# A nanobody interface with Sphingomonas CutA

The target was the divalent-cation tolerance protein CutA from Sphingomonas sp. Leaf33: MATIALVHVTFADAAEAERIGSTMIAERLAACVAIHPPCRSIYRWAGKVERGQEVPATFKTAGMRAERLRAAILRLHSFELPVIETVIAEVDAAVERWVGEAIS

The starting binder was a 117-residue nanobody: QVQLVESGGGLVQAGGSLRLSCAASGIDARIPLMAWYRQDPGKQRALVARIIDEEFTKYDDSVKGRFTISRDNAKNTVHLQMNSLKPEDTAVYYCNAFLISDLEDYWGQGTQVTVSS

Structure prediction before any mutation:
Amino acid sequence: MATIALVHVTFADAAEAERIGSTMIAERLAACVAIHPPCRSIYRWAGKVERGQEVPATFKTAGMRAERLRAAILRLHSFELPVIETVIAEVDAAVERWVGEAIS
Amino acid sequence: QVQLVESGGGLVQAGGSLRLSCAASGIDARIPLMAWYRQDPGKQRALVARIIDEEFTKYDDSVKGRFTISRDNAKNTVHLQMNSLKPEDTAVYYCNAFLISDLEDYWGQGTQVTVSS
């Protein structure tokens, strides 16, 4: 069974998603990033219910690289407390190999 | 050894300008994030401005429109142009760099900015 890590995060806007996404690829922390259409967000923060717009993104990387990817995204992110989620996904061996090569 | 050296601080009259500079050395890799922080007497350091690469900037609300951060990635140098200075801007200013290679933040020794009324 071959696996990779998916790292999900939302950004303040598309420009942030593109900049941070491009940096993670250039630094070989992820093989690719899918930047999704903006979504509406509703959340509780500092005792208030807030509304805004966020841009979801999904990075693909190797399981052993996921913590470094998460730490880098966390440091570069504009939010005070970004929610960064890691999910392990089953993939074909060729996909795992491609991901491994992209981040070597 | 990674070193950050700030320059450009000093004493200036209110309404005046200063340009802070910070050069990073001892680094063979590209630095994705550089920033300026300030520390007031008796307080913790606070972000003033940060820049990712050469274009993606973020500023504290109190300095928007007055301060401009910029960098030269080829020289690993970051600048803070401080215009329309106020006495409230008086602080020690610290250069910061974040390196992805070791996931560490590096700091300069700080430069004093003093704005007289």

The site comprised two helical stretches of the target, around R19 and R75, and adjoining loops. It mixed charged residues (R19, E27, R68, R75) with apolar ones (A15, L29, A72, L76). Numbering is sequential along each chain and follows no antibody scheme.

All structures and binding effects described here were computed and would need experimental confirmation. Each variant was made from, and compared with, the best design so far, termed the template.

## CDR2 and the surface around R75

The first variant combined D to S at position 53, K to L at position 58 and N to F at position 96. The predicted binding call was a large loss. In the template, D53 formed a salt bridge with target R19, K58 hydrogen-bonded to the S78 backbone, and N96 to R75. The replacements were poorly suited to these polar roles, but the variant could not be placed reliably and no mutation could be singled out.

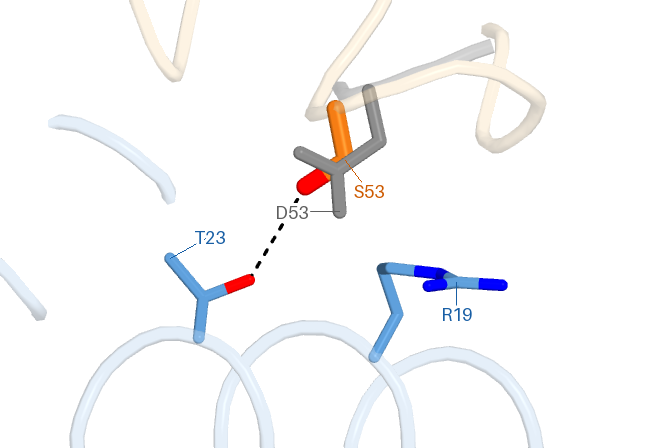
D to S at position 53 beside target R19 and T23, with the old side chain gray, the new one orange and target residues blue. Here and below, any dashes link polar atoms that lie close in one sampled model; a bond that most other predictions lack is treated as absent in the text.

For F to E at position 56 with L to H at position 103, the computed outcome was much poorer engagement. F56 in CDR2 had rested against target A15, E16 and R19, and L103 in CDR3 against R68 and A72. No dependable complex emerged, perhaps because both apolar contacts had become polar.

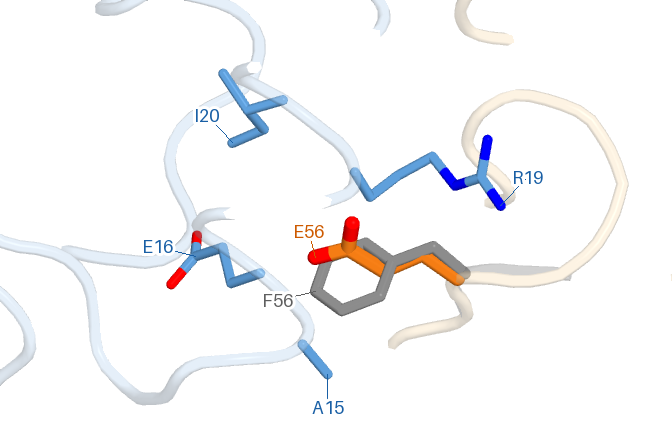
F to E at position 56, laid onto the template's pose, with target A15, E16, R19 and I20.

According to the model, L to W at position 33 with R to Y at position 50 probably lowered affinity sharply. L33 in CDR1 had lain against target R75 and L76, whose backbone accepted hydrogen bonds from R50. The binding mode became uncertain, and two aromatic rings may have crowded this spot.

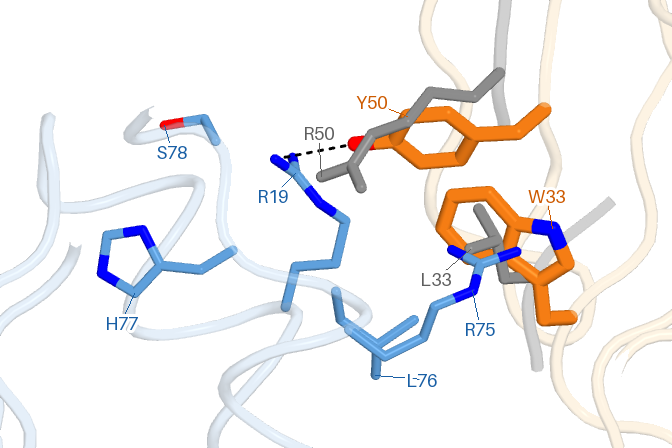
L to W at position 33 and R to Y at position 50, near target R75, L76 and H77.

With L to P at position 33 alone, the binder was expected to bind less tightly. Proline kept the contact with target L76 but not R75. Although binder F98 gained L76, I52 lost it, and I100 lost both L29 and its backbone hydrogen bond to R68. Leucine may therefore have helped seat the neighbouring loops.

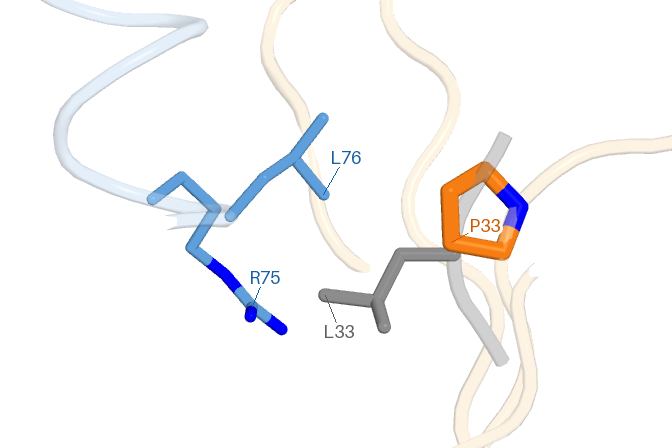
L to P at position 33, with target R75 and L76.

The variant carrying L to F at position 33 and I to T at position 52 performed far worse than the template in prediction. Both original residues had touched target L76, and I52 also met R19. The new arrangement was unresolved, though a bulkier residue beside a smaller, polar one plausibly spoiled the fit.

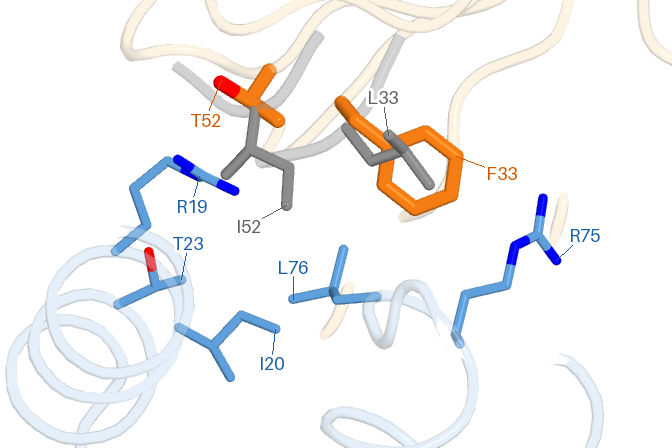
L to F at position 33 and I to T at position 52, near target R19, R75 and L76.

For F to T at position 56 with D to W at position 105, the computed call was a heavy loss. The mutations removed the ring lying over target A15, E16 and R19 and the carboxylate paired with R75. Either could have mattered, and no trustworthy placement was found.

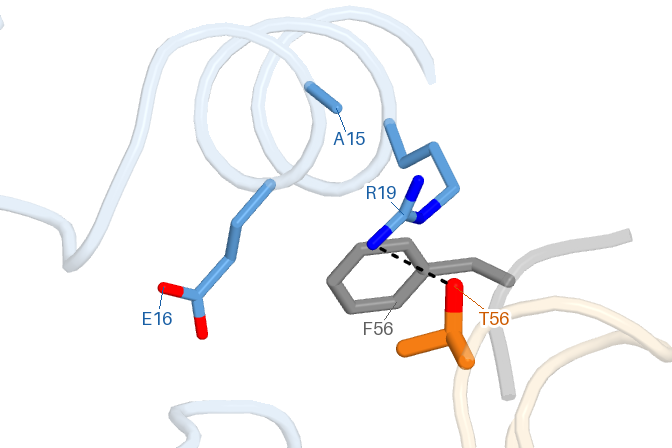
F to T at position 56, with target A15, E16 and R19.

## CDR3 beside E27 and R68

The predicted outcome of I to D at position 100 was a severe loss of engagement. Isoleucine had nestled against target E27 and L29, its backbone bonding to R68. The complex was now poorly defined, probably because aspartate brought negative charge beside E27 and offered little apolar surface.

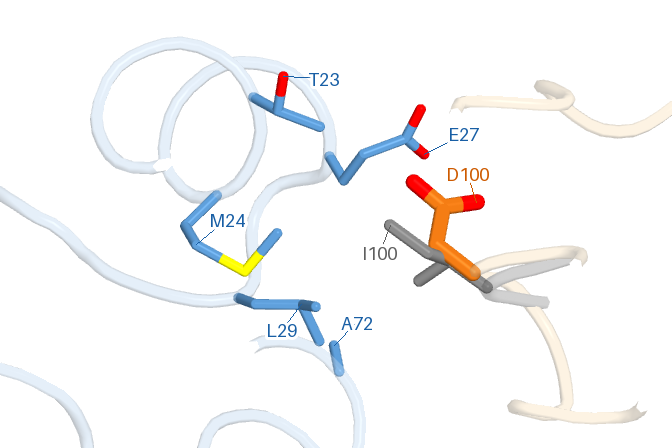
I to D at position 100, laid onto the template's pose, with target M24, E27 and L29.

Together, D to R at position 53, F to N at position 56 and I to P at position 100 probably reduced affinity greatly, the model indicated. Arginine replaced the acidic partner of target R19 with a like charge, asparagine removed an apolar contact, and proline could constrain CDR3. No reliable structure was available to separate these effects.

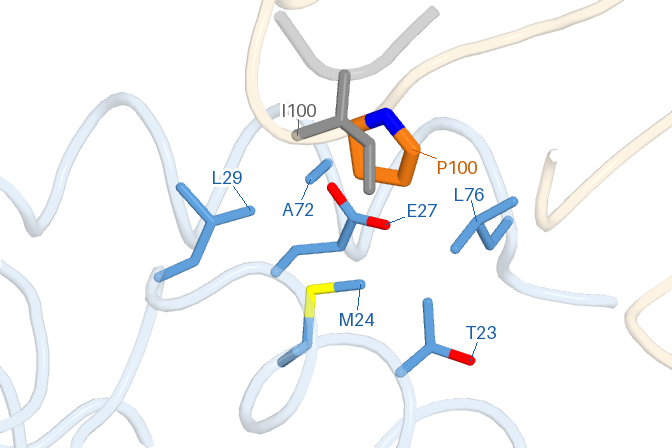
I to P at position 100, with target E27, L29 and L76.

With L to Q at position 103, much weaker binding was expected. Glutamine still touched target R68 and hydrogen-bonded to its backbone, but left A72. Binder R30 also lost its salt bridge to E27, and I100 its contact with L29. The new hydrogen bond apparently could not replace leucine's apolar fit.

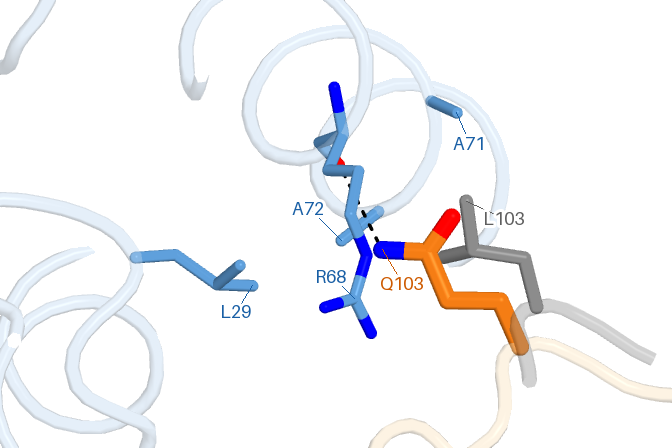
L to Q at position 103, with target R68, A71 and A72.

## CDR1 and the flanking apolar contacts

The variant with P to N at position 32 was predicted to outperform the template. Proline had only grazed target T23, whereas asparagine hydrogen-bonded to E27. Binder R30 gave up its salt bridge with E27, and F98 gained contact with L76. The new bond or a more adaptable CDR1 may have helped, and this variant became the template.

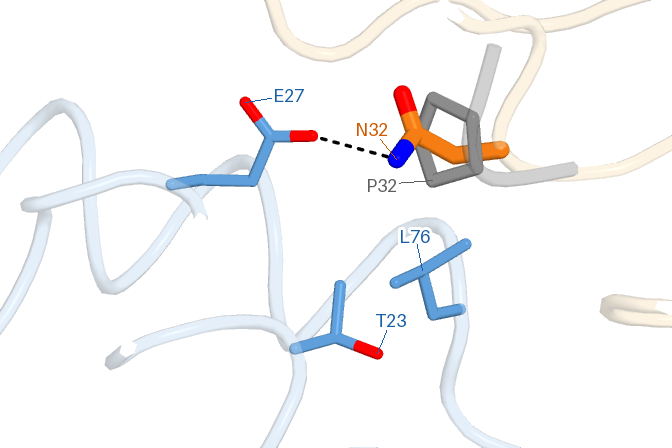
P to N at position 32, with target T23, E27 and L76.

The computed call for F to L at position 56 with I to V at position 100 was a gain. In this template F56 touched target A15 and R19, and leucine added E16. Valine kept E27 but exchanged L29, A72 and the backbone bond to R68 for M24 and L76. Binder N32 lost its hydrogen bond and R30 approached the like-charged R19, so improved packing seemed the likelier cause. Both mutations were carried forward, their contributions unseparated.

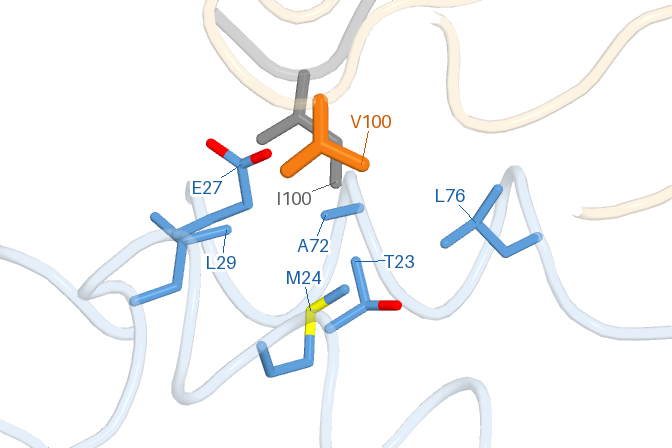
I to V at position 100, with target M24, E27, L29 and L76.

For V to T at position 100 with L to G at position 103, the modelled outcome was far poorer engagement. Threonine kept target E27 and restored the backbone bond to R68, but lost M24 and L76. Glycine abandoned R68 and A72. Even an added backbone bond from binder S101 to R68 seemingly did not offset the lost apolar surface.

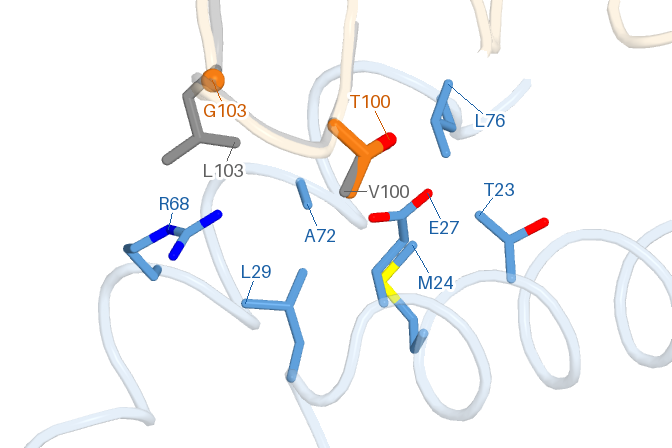
V to T at position 100 and L to G at position 103, near target M24, E27, R68 and A72.

According to the model, I to L at position 52 with E to K at position 104 probably left affinity about the same. Leucine kept target R19 and traded L76 for I20, apparently an even exchange. Position 104 had no lasting target contact with either charge. The template was retained.

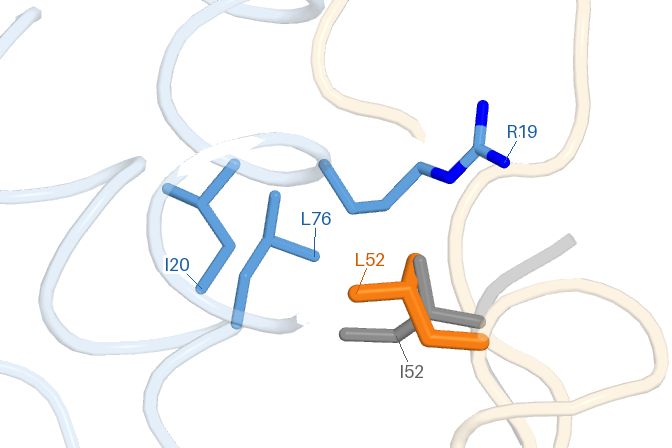
I to L at position 52, with target R19, I20 and L76.

## CDR3 and the rim of the site

With R to D at position 30, F to Q at position 98 and D to Q at position 105, the binder was expected to bind far less tightly. Its position on the target became uncertain. Any relief of repulsion between binder R30 and target R19 may have been outweighed by losing the F98 ring against R75 and L76 and the D105 salt bridge to R75.

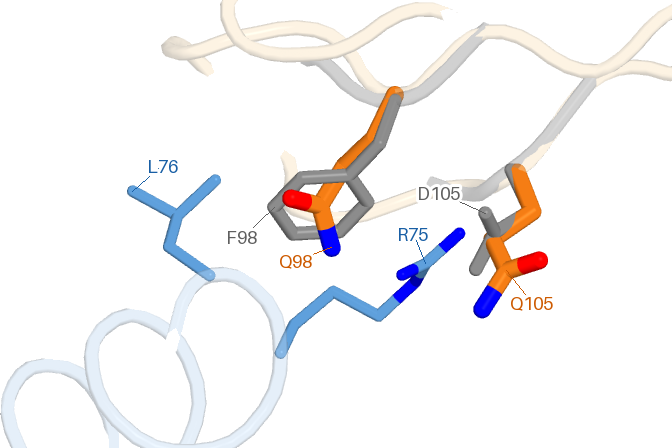
F to Q at position 98 and D to Q at position 105, laid onto the template's pose, with target R75 and L76.

The variant with L to I at position 99 performed on par with the template in prediction. Neither side chain consistently reached the target, although binder L103 gained contact with A71. The template stayed unchanged.

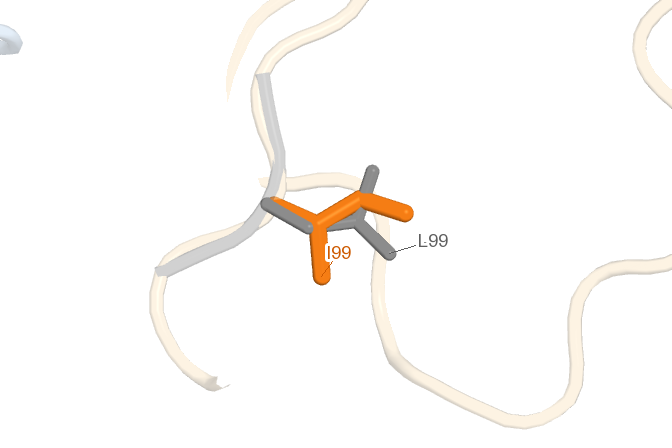
L to I at position 99, with no target residue close enough to be drawn.

For R to P at position 30, L to I at position 99 and S to A at position 101, the predicted call was a gain. Proline removed the positive charge near target R19 and brushed E27, while alanine, like serine, only skimmed E27 and R68. I99 remained off the interface. Binder L103 gained A71 and D105 settled against R75, although D53 lost some packing with R19. Since I99 alone had been neutral, the benefit probably involved position 30 or 101, perhaps through reduced repulsion. All three mutations entered the template.

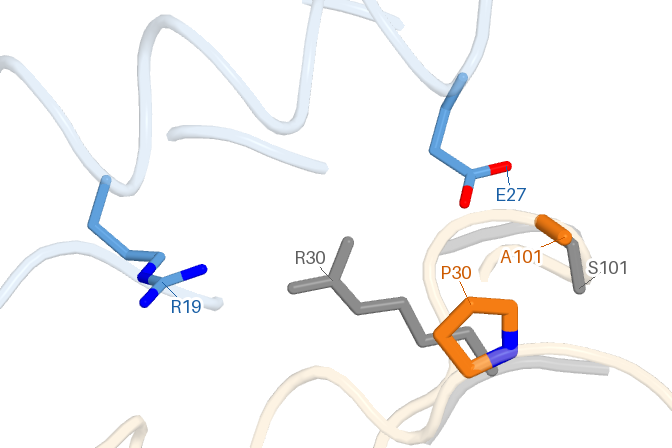
R to P at position 30 and S to A at position 101, with target R19 and E27.

The computed outcome of E to L at position 55, A to H at position 101 and L to V at position 103 was a large loss. Position 55 gave up a marginal contact with target A15, and histidine hydrogen-bonded to E27. Valine kept R68 and A71 but lost A72, which binder F98 now touched. These modest shifts did not clearly explain so large a decline.

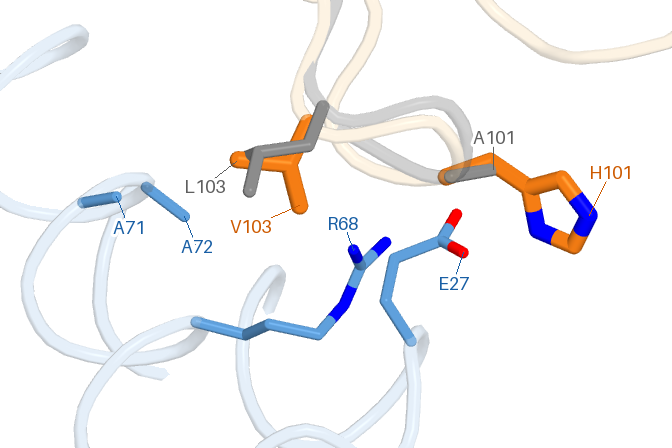
A to H at position 101 and L to V at position 103, with target E27, R68, A71 and A72.

## The complex as a whole

The best design carried the mutations P30, N32, L56, I99, V100 and A101. It was predicted to bind far better than the starting nanobody, with a confidently modelled interface.

Its sequence was: QVQLVESGGGLVQAGGSLRLSCAASGIDAPINLMAWYRQDPGKQRALVARIIDEELTKYDDSVKGRFTISRDNAKNTVHLQMNSLKPEDTAVYYCNAFIVADLEDYWGQGTQVTVSS

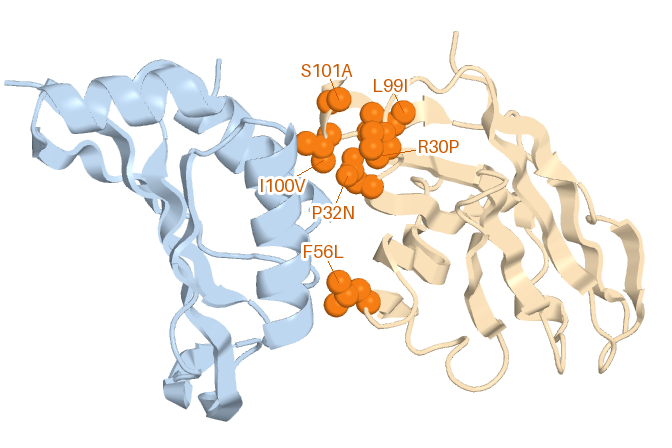
The final complex, with the target pale blue, the binder pale orange and side chains that differ from the start as orange spheres.

## What CutA asks of a binder

The predictions favored well-fitted apolar side chains at binder position 56 (leucine against target A15, E16 and R19), position 100 (valine against M24, E27 and L76) and position 103 (leucine against R68, A71 and A72). F98 covered R75 and L76, while position 52 accepted isoleucine or leucine.

Polar contacts surrounded this core. Binder D53 and D105 paired with target R19 and R75, N96 hydrogen-bonded to R75, and R50 and K58 bound the backbone from L76 to S78. These were changed only in combinations, so their individual importance remained uncertain.

In CDR1, the predictions favored asparagine at 32, leucine at 33 and, tentatively, an uncharged residue at 30. Positions 99 and 104 tolerated the changes tried. The clearest things to avoid were aspartate at 100, glutamine at 103 and proline at 33. More broadly, variants that traded apolar packing for polar groups were predicted to bind worse, even when they gained a hydrogen bond.